Side-chain replacements in a minibinder against a MarR family regulator

A cysteine, the only one in the target, sits in a helix at one end of a site that mixes hydrophobic and charged side chains. The target is a MarR family transcriptional regulator from Oscillospiraceae, or possibly one domain of it, and the binder is a helical protein of 66 residues. All structures here were computed, and every change in binding reflects a model's assessment of the interface rather than a measurement.

Target sequence: MERDAPSRADWSRDDTVSRISRTRAAANAFLQARLARLGLGGLATSHGEILTALLARGEMQMGQLAGCIGRDPSTATALVKKLAALGYLQTRPAPHSRRAVLVSLTPQGRALEEAFSSISQQLQESYRAGIDEGELAVFRRVLSQIEENLRRATEEE

Starting binder: SDDDFFESFGSSAAARRLFRRVMRSAAEDSEGLSEEEEREIRRRVARFLKPFGYFFFDEAEELARQ

Structure prediction before any mutation:
């Protein structure tokens, strides 16, 4: 009887946190595989931030872009250069200052918005296989509660 | 609201910081945003950042490498 009680059977065998970590790693691997098909598999997270800022805002000066991604201008320039070499960005001098550089997306860069939406949809479809929506809703509630419990316990120290 | 947006979008600190910077920059350039403009930018950021949100899941690992 007592050996079969699920909540007290063996705390040393509770792999909840490890399973969360492995699930996150599997999602990252799924995304990285799809991004690699686009030539983006070797990019830093700051490259993604640049693409996001430009897709959301349109053309902007290099200094403004550096501010959007929280980097100094020389770092932003290096990141832009990598994306431009891949054909996703282009640069041009600003009309009123030859020292100011404007950064914008190419047509291939703008097409990434649909590609990333598709990748996001593929991820959601993939991890839902074999899972009832009600089960997934309960799972999300449990995850949220675990996250809150740990955050609160950390703050109480 | 912004809180609802972040919950449906993801809760990564990096993603929240990027979103706030993007919105601030857009508001500064256009001397403010209409509600429609803000909703459109929010929709575009949400659609685009969901895959990048998983890259931002590695924020602690990224910092450790620095």
């Amino acid at each position: 009887m007592e050996r079969d009680a699920p909540s007290r059977a063996d705390w040393s065998r509770d792999d909840t946190v490890s399973r969360i970590s492995r699930t996150r790693a599997a999602a990252n691997a799924f995304l990285q595989a799809r991004l690699a098909r686009l030539g983006l598999g070797g990019l830093a997270t700051s490259h993604g931030e640049i693409l996001t800022a430009l897709l959301a805002r349109g053309e902007m000066q290099m200094g403004q872009l550096a501010g959007c991604i929280g980097r100094d201008p020389s770092t932003a320039t290096a990141l832009v250069k990598k994306l431009a070499a891949l054909g996703y960005l282009q640069t041009r001098p600003a009309p009123h200052s030859r020292r100011a550089v404007l950064v914008s997306l190419t047509p291939q860069g703008r097409a990434l918005e649909e590609a990333f939406s598709s990748i996001s949809q593929q991820l959601q479809e993939s991890y839902r296989a074999g899972i009832d929506e009600g089960e997934l809703a309960v799972f999300r509630r449990v995850l949220s509660q675990i996250e809150e419990n740990l955050r609160r316990a950390t703050e109480e120290e | 609201s912004d809180d609802d947006f972040f919950e449906s979008f993801g809760s990564s600190a990096a993603a929240r910081r990027l979103f706030r910077r993007v919105m601030r920059s857009a508001a500064e350039d256009s001397e403010g945003l209409s509600e429609e403009e803000e909703r459109e930018i929010r929709r575009r950021v949400a659609r685009f950042l969901k895959p990048f949100g998983y890259f931002f899941f590695d924020e602690a690992e990224e910092l450790a490498r620095q």

Each round was made from the parent sequence, the best design up to that point, and compared with it. Throughout, the replaced residues are the binder's and the residues they touch are the target's.

Round 1 combined V22I + R47S. Val22, in helix 2, lay against Ala53 and Arg57, while Arg47, in helix 3, formed a salt bridge with Glu113. The predicted stability of the complex was essentially unchanged, and the parent sequence stayed. Ile22 also reached Cys68, Ser47 only grazed Glu113, and the binder shifted. Gains and losses may have cancelled.

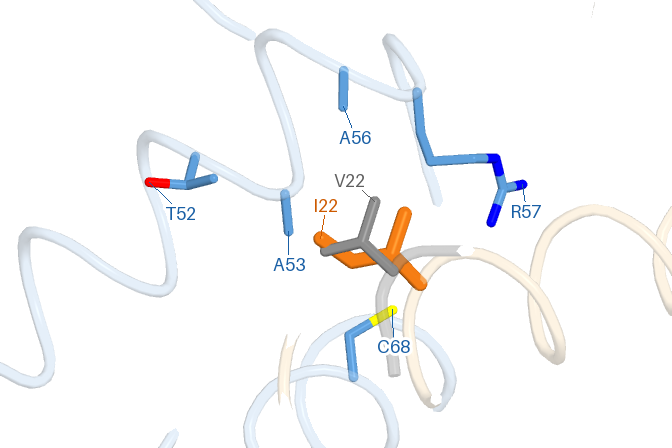
V22I near the target's Ala53, Arg57 and Cys68, with the old side chain gray, the new one orange and target residues blue. The close-ups each come from a single predicted structure, whose polar contacts are dashed; only those that persist from model to model count as bonds in the text.

Round 2 tried R21A + R44E + F52L. Arg21 rested on Cys68 and Gly70, Arg44 brushed Leu55, Ala56 and Glu113, and Phe52 lay on Phe116. The set was predicted to destabilize the complex. No reliable binding geometry emerged, so the cause is uncertain, although a glutamate near the target's Glu113 could be repelled.

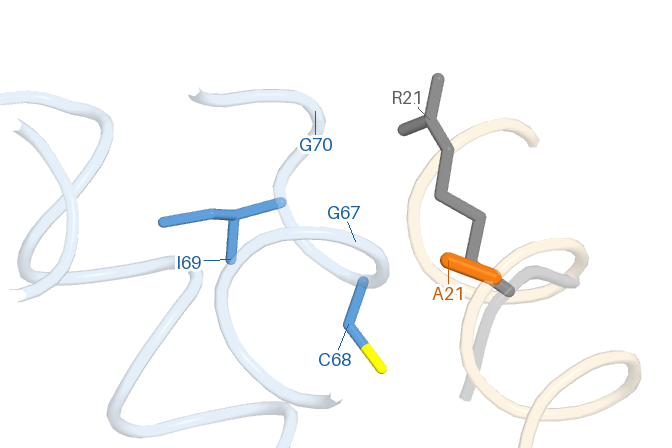
R21A beside the target's Cys68, Ile69 and Gly70.

In round 3, A26K + F57I altered Ala26, which touched Arg57, and Phe57, a loop residue without a steady partner. The prediction was a less stable complex. The binder could not be placed with confidence; a lysine next to the target's Arg57 may have brought positive charges too close.

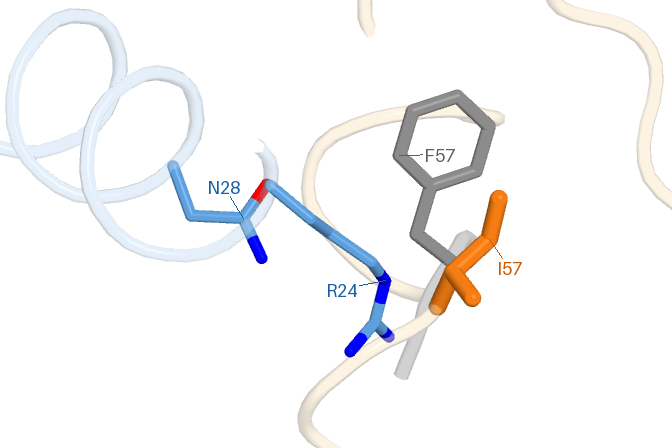
F57I overlaid on the earlier pose, near the target's Arg24 and Asn28.

Round 4 made R44H + P51L + Y54M along helix 3. Arg44 lightly touched Leu55, Ala56 and Glu113, Pro51 met Phe116, and Tyr54 lay against Leu31 and Leu123. Together they were predicted to destabilize the complex. With no dependable model, the loss could not be traced to one replacement.

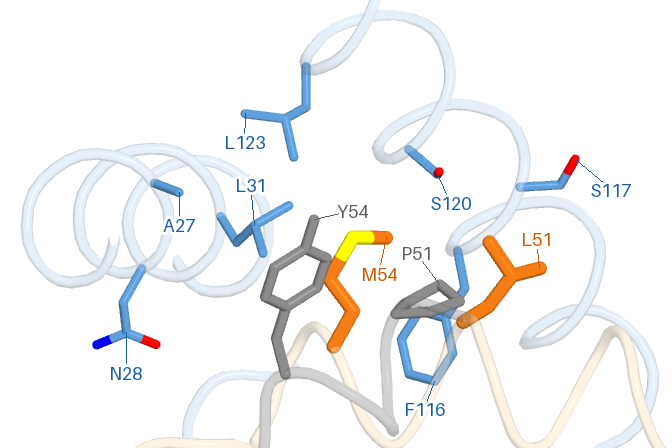
Y54M and P51L with the target's Leu31, Phe116 and Leu123.

Round 5 paired P51E + F55L, replacing the proline on Phe116 and a phenylalanine that contacted Gln32 and Leu35. This pair was predicted to stabilize the complex and became the parent sequence. The binder's Leu55 settled against Leu31 and Phe116, and its Arg44 gained a hydrogen bond to the backbone of the target's Ala56. Glu51 sat near the like-charged Glu113, so the benefit may have come from a better-fitting leucine or from removing a proline from the helix.

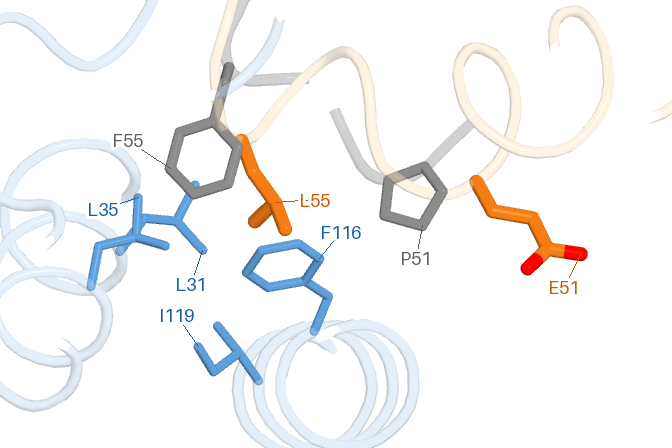
F55L and P51E near the target's Leu31, Leu35 and Phe116, with the old binder overlaid on the new pose.

Round 6 introduced Y54M + R65N. Tyr54 now hydrogen-bonded to Ser120 as well as touching Leu31 and Leu123, while Arg65, in helix 4, lay on Thr45 near the like-charged Arg71. Predicted stability fell. The binder shifted, Met54 moved to Arg24 and Ala27, and Asn65 had no lasting contact. Methionine offers neither a ring nor a hydroxyl, which may explain why it left the tyrosine's site.

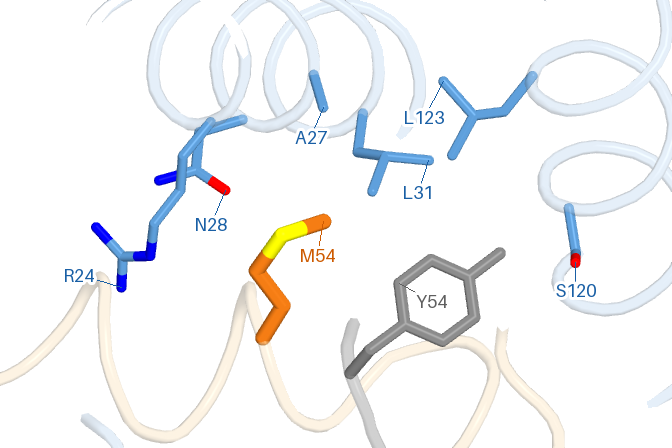
Y54M among the target's Arg24, Ala27, Leu31 and Ser120.

In round 7, L49V + E61L changed Leu49, which touched Thr52, and Glu61, which hydrogen-bonded to Thr45. The complex was predicted to be destabilized. Val49 made no steady contact, probably being too short, and Leu61, whose side chain cannot hydrogen-bond, lay against Asn28 instead.

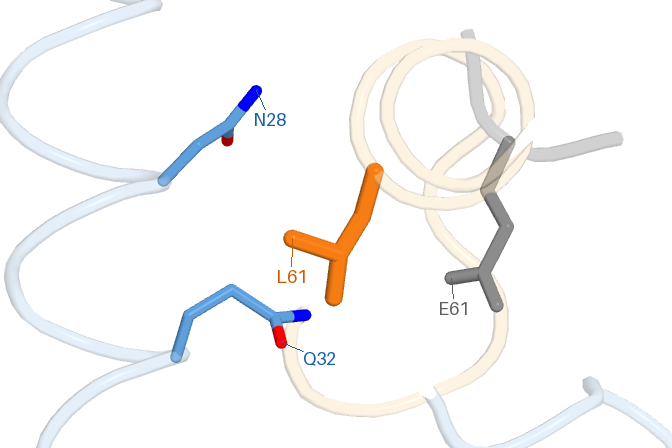
E61L near the target's Asn28 and Gln32, with the old binder overlaid on the new pose.

Round 8 tested S11L + Y54P + L55F. Ser11 was in a loop with no steady contact, Tyr54 engaged Leu31, Leu123 and Ser120, and the binder's Leu55 touched Leu31 and Phe116. A large destabilization was predicted. No trustworthy arrangement was found. Proline removes the tyrosine ring and can distort a helix, and the bulkier Phe55 may have added to the problem.

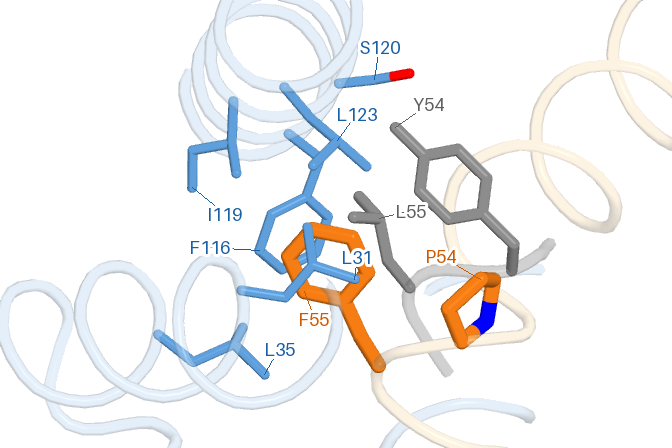
L55F and Y54P with the target's Leu31, Phe116, Ser120 and Leu123.

Round 9, R44W + R65Q, replaced the arginine bonded to the backbone of Ala56 and the one lying on Thr45. It was predicted to destabilize the complex severely. The binder's position became uncertain. A rigid tryptophan may be unable to reach the backbone as a long, flexible arginine does, though Gln65 could share the responsibility.

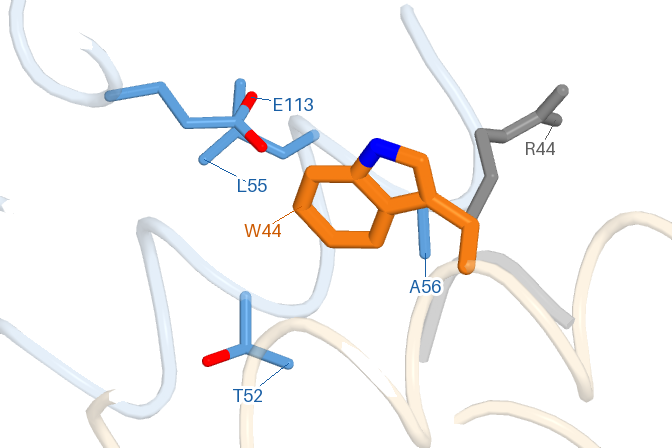
R44W overlaid on the earlier pose, beside the target's Leu55, Ala56 and Glu113.

Round 10 brought F48L + E59P. Phe48 sat against Thr52, Leu55 and Phe116, while Glu59, at the start of helix 4, had no regular partner. The variant was predicted to stabilize the complex and took over as the parent sequence. Leu48 kept Thr52 and Leu55 and exchanged Phe116 for Ala56 and Glu113, suggesting that a branched side chain suited this surface. Pro59 made no steady contact, but proline is often comfortable where a helix begins and may have helped indirectly.

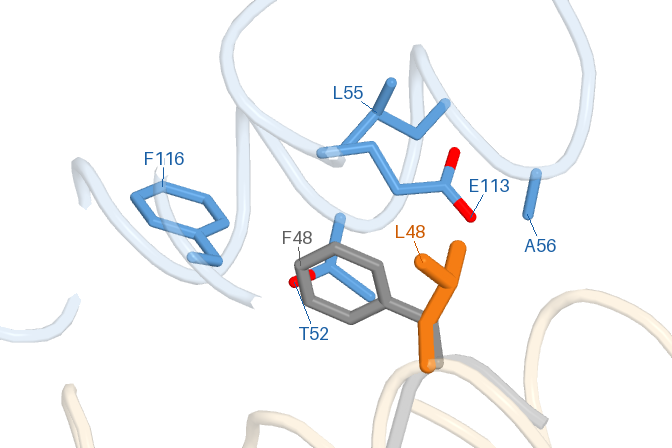
F48L against the target's Thr52, Leu55, Ala56, Glu113 and Phe116.

In round 11, R44I + Y54F changed Arg44, bonded to the Ala56 backbone, and Tyr54, which lay on Leu31 and Leu123 and hydrogen-bonded to Ser120 and, through its backbone, Arg24. Predicted stability dropped sharply. Ile44 touched Leu55 and Ala56, and Phe54 touched Leu31 and Gln32, but the hydrogen bonds were gone. Hydrophobic contact apparently could not substitute for a polar group at one or both positions.

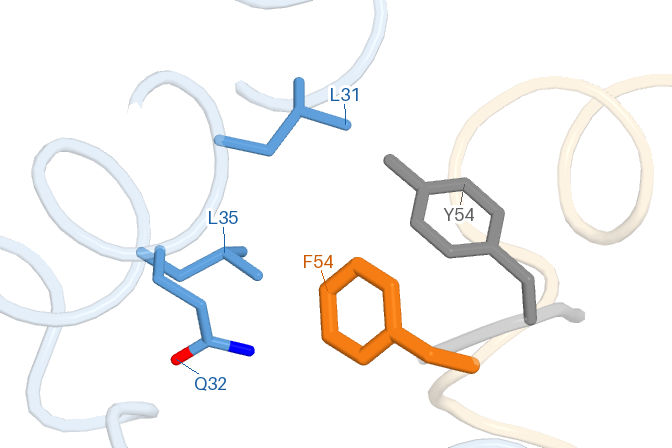
Y54F near the target's Leu31, Gln32 and Leu35, with the old binder overlaid on the new pose.

Round 12 applied L48K + L55F to the leucine on Thr52, Leu55, Ala56 and Glu113 and the leucine on Leu31 and Phe116. These were predicted to destabilize the complex strongly. No convincing model resulted. Lysine may have put a charge on a largely nonpolar patch, and phenylalanine may have crowded the other.

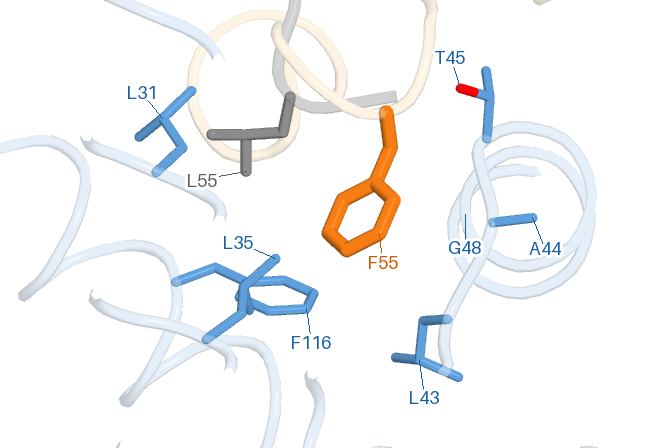
L55F surrounded by the target's Leu31, Leu35, Thr45 and Phe116.

Round 13 made R21Q + D29A + R44L. Arg21 lay on Cys68 and Gly70, Asp29 formed a salt bridge with Arg57, and Arg44 bonded to the Ala56 backbone. A much less stable complex was predicted. The binder had no well-defined placement, plausibly because both the salt bridge and the hydrogen bond had been removed.

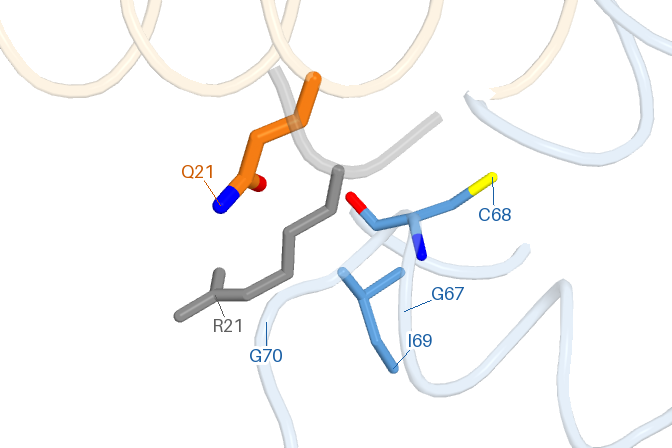
R21Q next to the target's Cys68, Ile69 and Gly70.

Round 14 joined L18W + R21M in helix 2, where Leu18 touched Glu49 and Thr52 and Arg21 touched Cys68 and Gly70. The pair was predicted to destabilize the complex greatly. Yet Trp18 added Ala53, Cys68 and a hydrogen bond to the Glu49 backbone, and Met21 lay on Gly67 and Cys68. The binder's Ile41, Val45 and Leu49 lost contacts, so the bulky tryptophan may have pushed helix 3 away; losing the arginine could also have mattered.

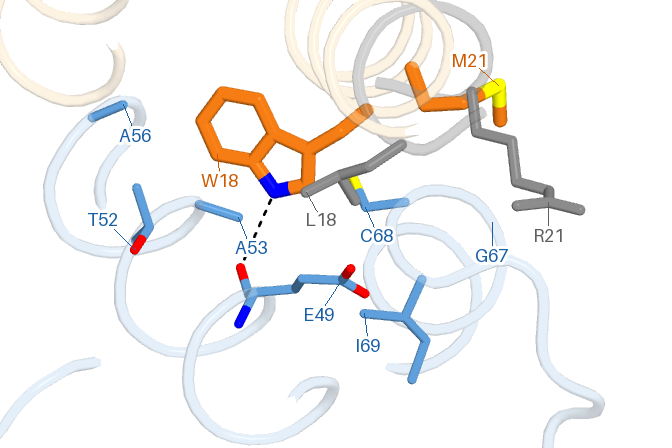
L18W and R21M with the target's Glu49, Thr52, Ala53 and Cys68.

Round 15 combined L18F + S25V + G32N. Leu18 touched Glu49 and Thr52, Ser25 hydrogen-bonded to Arg57, and Gly32 had no steady contact. The three were predicted to stabilize the complex and gave the new parent sequence. Phe18 extended to Ala53 and Cys68, Val25 covered Gln64, Gly67 and Cys68, and Asn32 remained free. The binder's Arg21 gained a salt bridge with Glu49 and a hydrogen bond to the Cys68 backbone. Fuller packing around the cysteine is a likely explanation, although no replacement was tested alone.

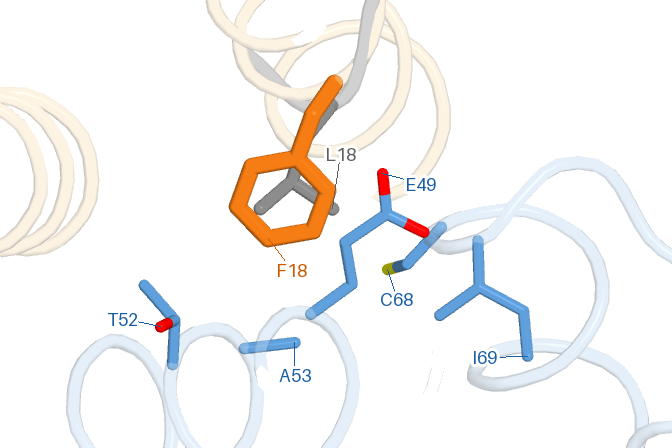
L18F beside the target's Glu49, Thr52, Ala53 and Cys68.

In round 16, A14S + A27E altered helix 2 alanines with no consistent target contact. No real change in stability was predicted, and the parent sequence was kept. Neither new side chain found a partner, which probably explains the indifference.

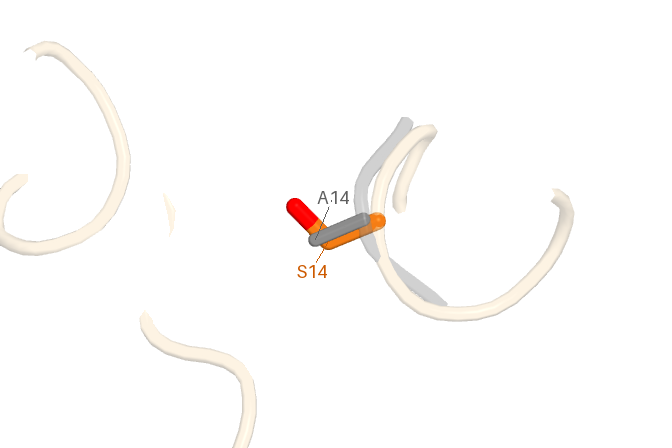
A14S, with no target residue near enough to be drawn.

Round 17 tried F9Q + F18H + E61D. Phe9 had no steady partner, Phe18 lay on Glu49, Thr52, Ala53 and Cys68, and Glu61 hydrogen-bonded to Thr45. Predicted stability held about level, so the parent sequence remained. His18 hydrogen-bonded to Thr52 and the backbones of Glu49 and Cys68, perhaps offsetting the loss of polar contacts by the binder's Arg21 and the shorter Asp61. Gln9 stayed unengaged.

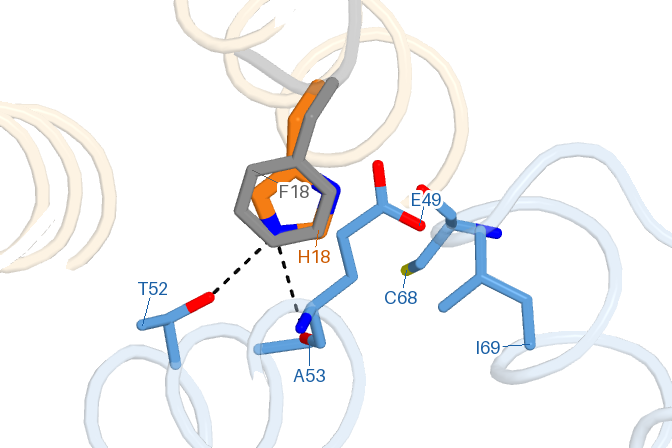
F18H near the target's Glu49, Thr52 and Cys68.

Round 18 paired E51I + Y54P. Glu51 only skimmed Ser120, while Tyr54 bonded to it and touched Leu31 and Leu123. The replacements were predicted to destabilize the complex. Ile51 gained Phe116 and Ser117, but Pro54 merely grazed Arg24, Asn28 and Leu31. The new packing apparently did not make up for the missing tyrosine.

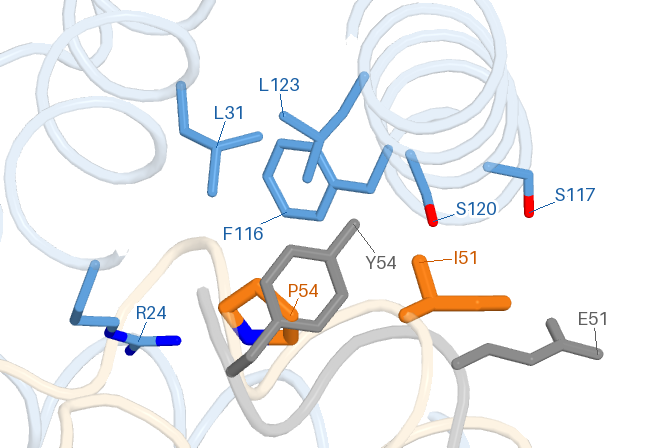
Y54P and E51I with the target's Leu31, Phe116, Ser120 and Leu123.

The best design was the round 15 sequence, carrying L18F + S25V + G32N + F48L + P51E + F55L + E59P. It had a confidently modelled interface and was predicted to form a far more stable complex than the starting binder.

Final binder: SDDDFFESFGSSAAARRFFRRVMRVAAEDSENLSEEEEREIRRRVARLLKEFGYLFFDPAEELARQ

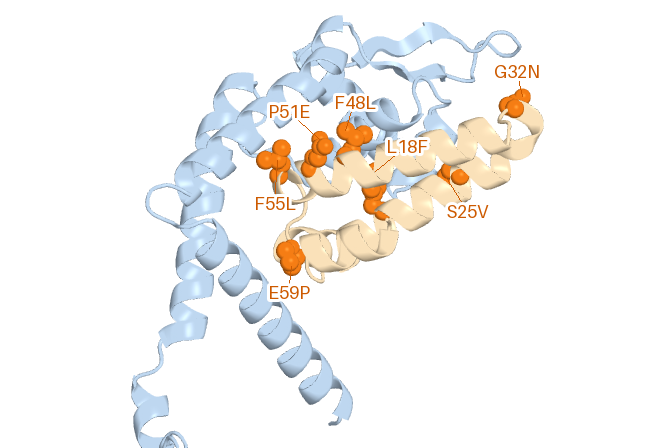
The whole final complex, with the target pale blue, the binder pale orange and side chains that differ from the start as orange spheres.

The predictions favor a binder that covers two regions of this target. Around the target's Glu49, Thr52 and Cys68, they favor a medium-sized ring at binder position 18, phenylalanine or perhaps histidine, with valine at 25 and arginine at 21. On the surface running from the target's Leu55 through Phe116 to Leu31, they favor leucines at binder positions 48 and 55, alongside Phe52. Polar groups frame this packing: the binder's Asp29 pairs with the target's Arg57, its Arg44 with the Ala56 backbone, its Tyr54 with Ser120 and its Arg65 with Glu49.

Every variant that replaced the binder's Arg21, Arg44, Tyr54 or Arg65 was predicted to be less stable, so these are best kept. The predictions also argue against tryptophan at 18, lysine at 26 or 48, and a return to phenylalanine at 55, whereas binder positions 14 and 27 appear tolerant. Because replacements always came in groups, each of these preferences remains an inference.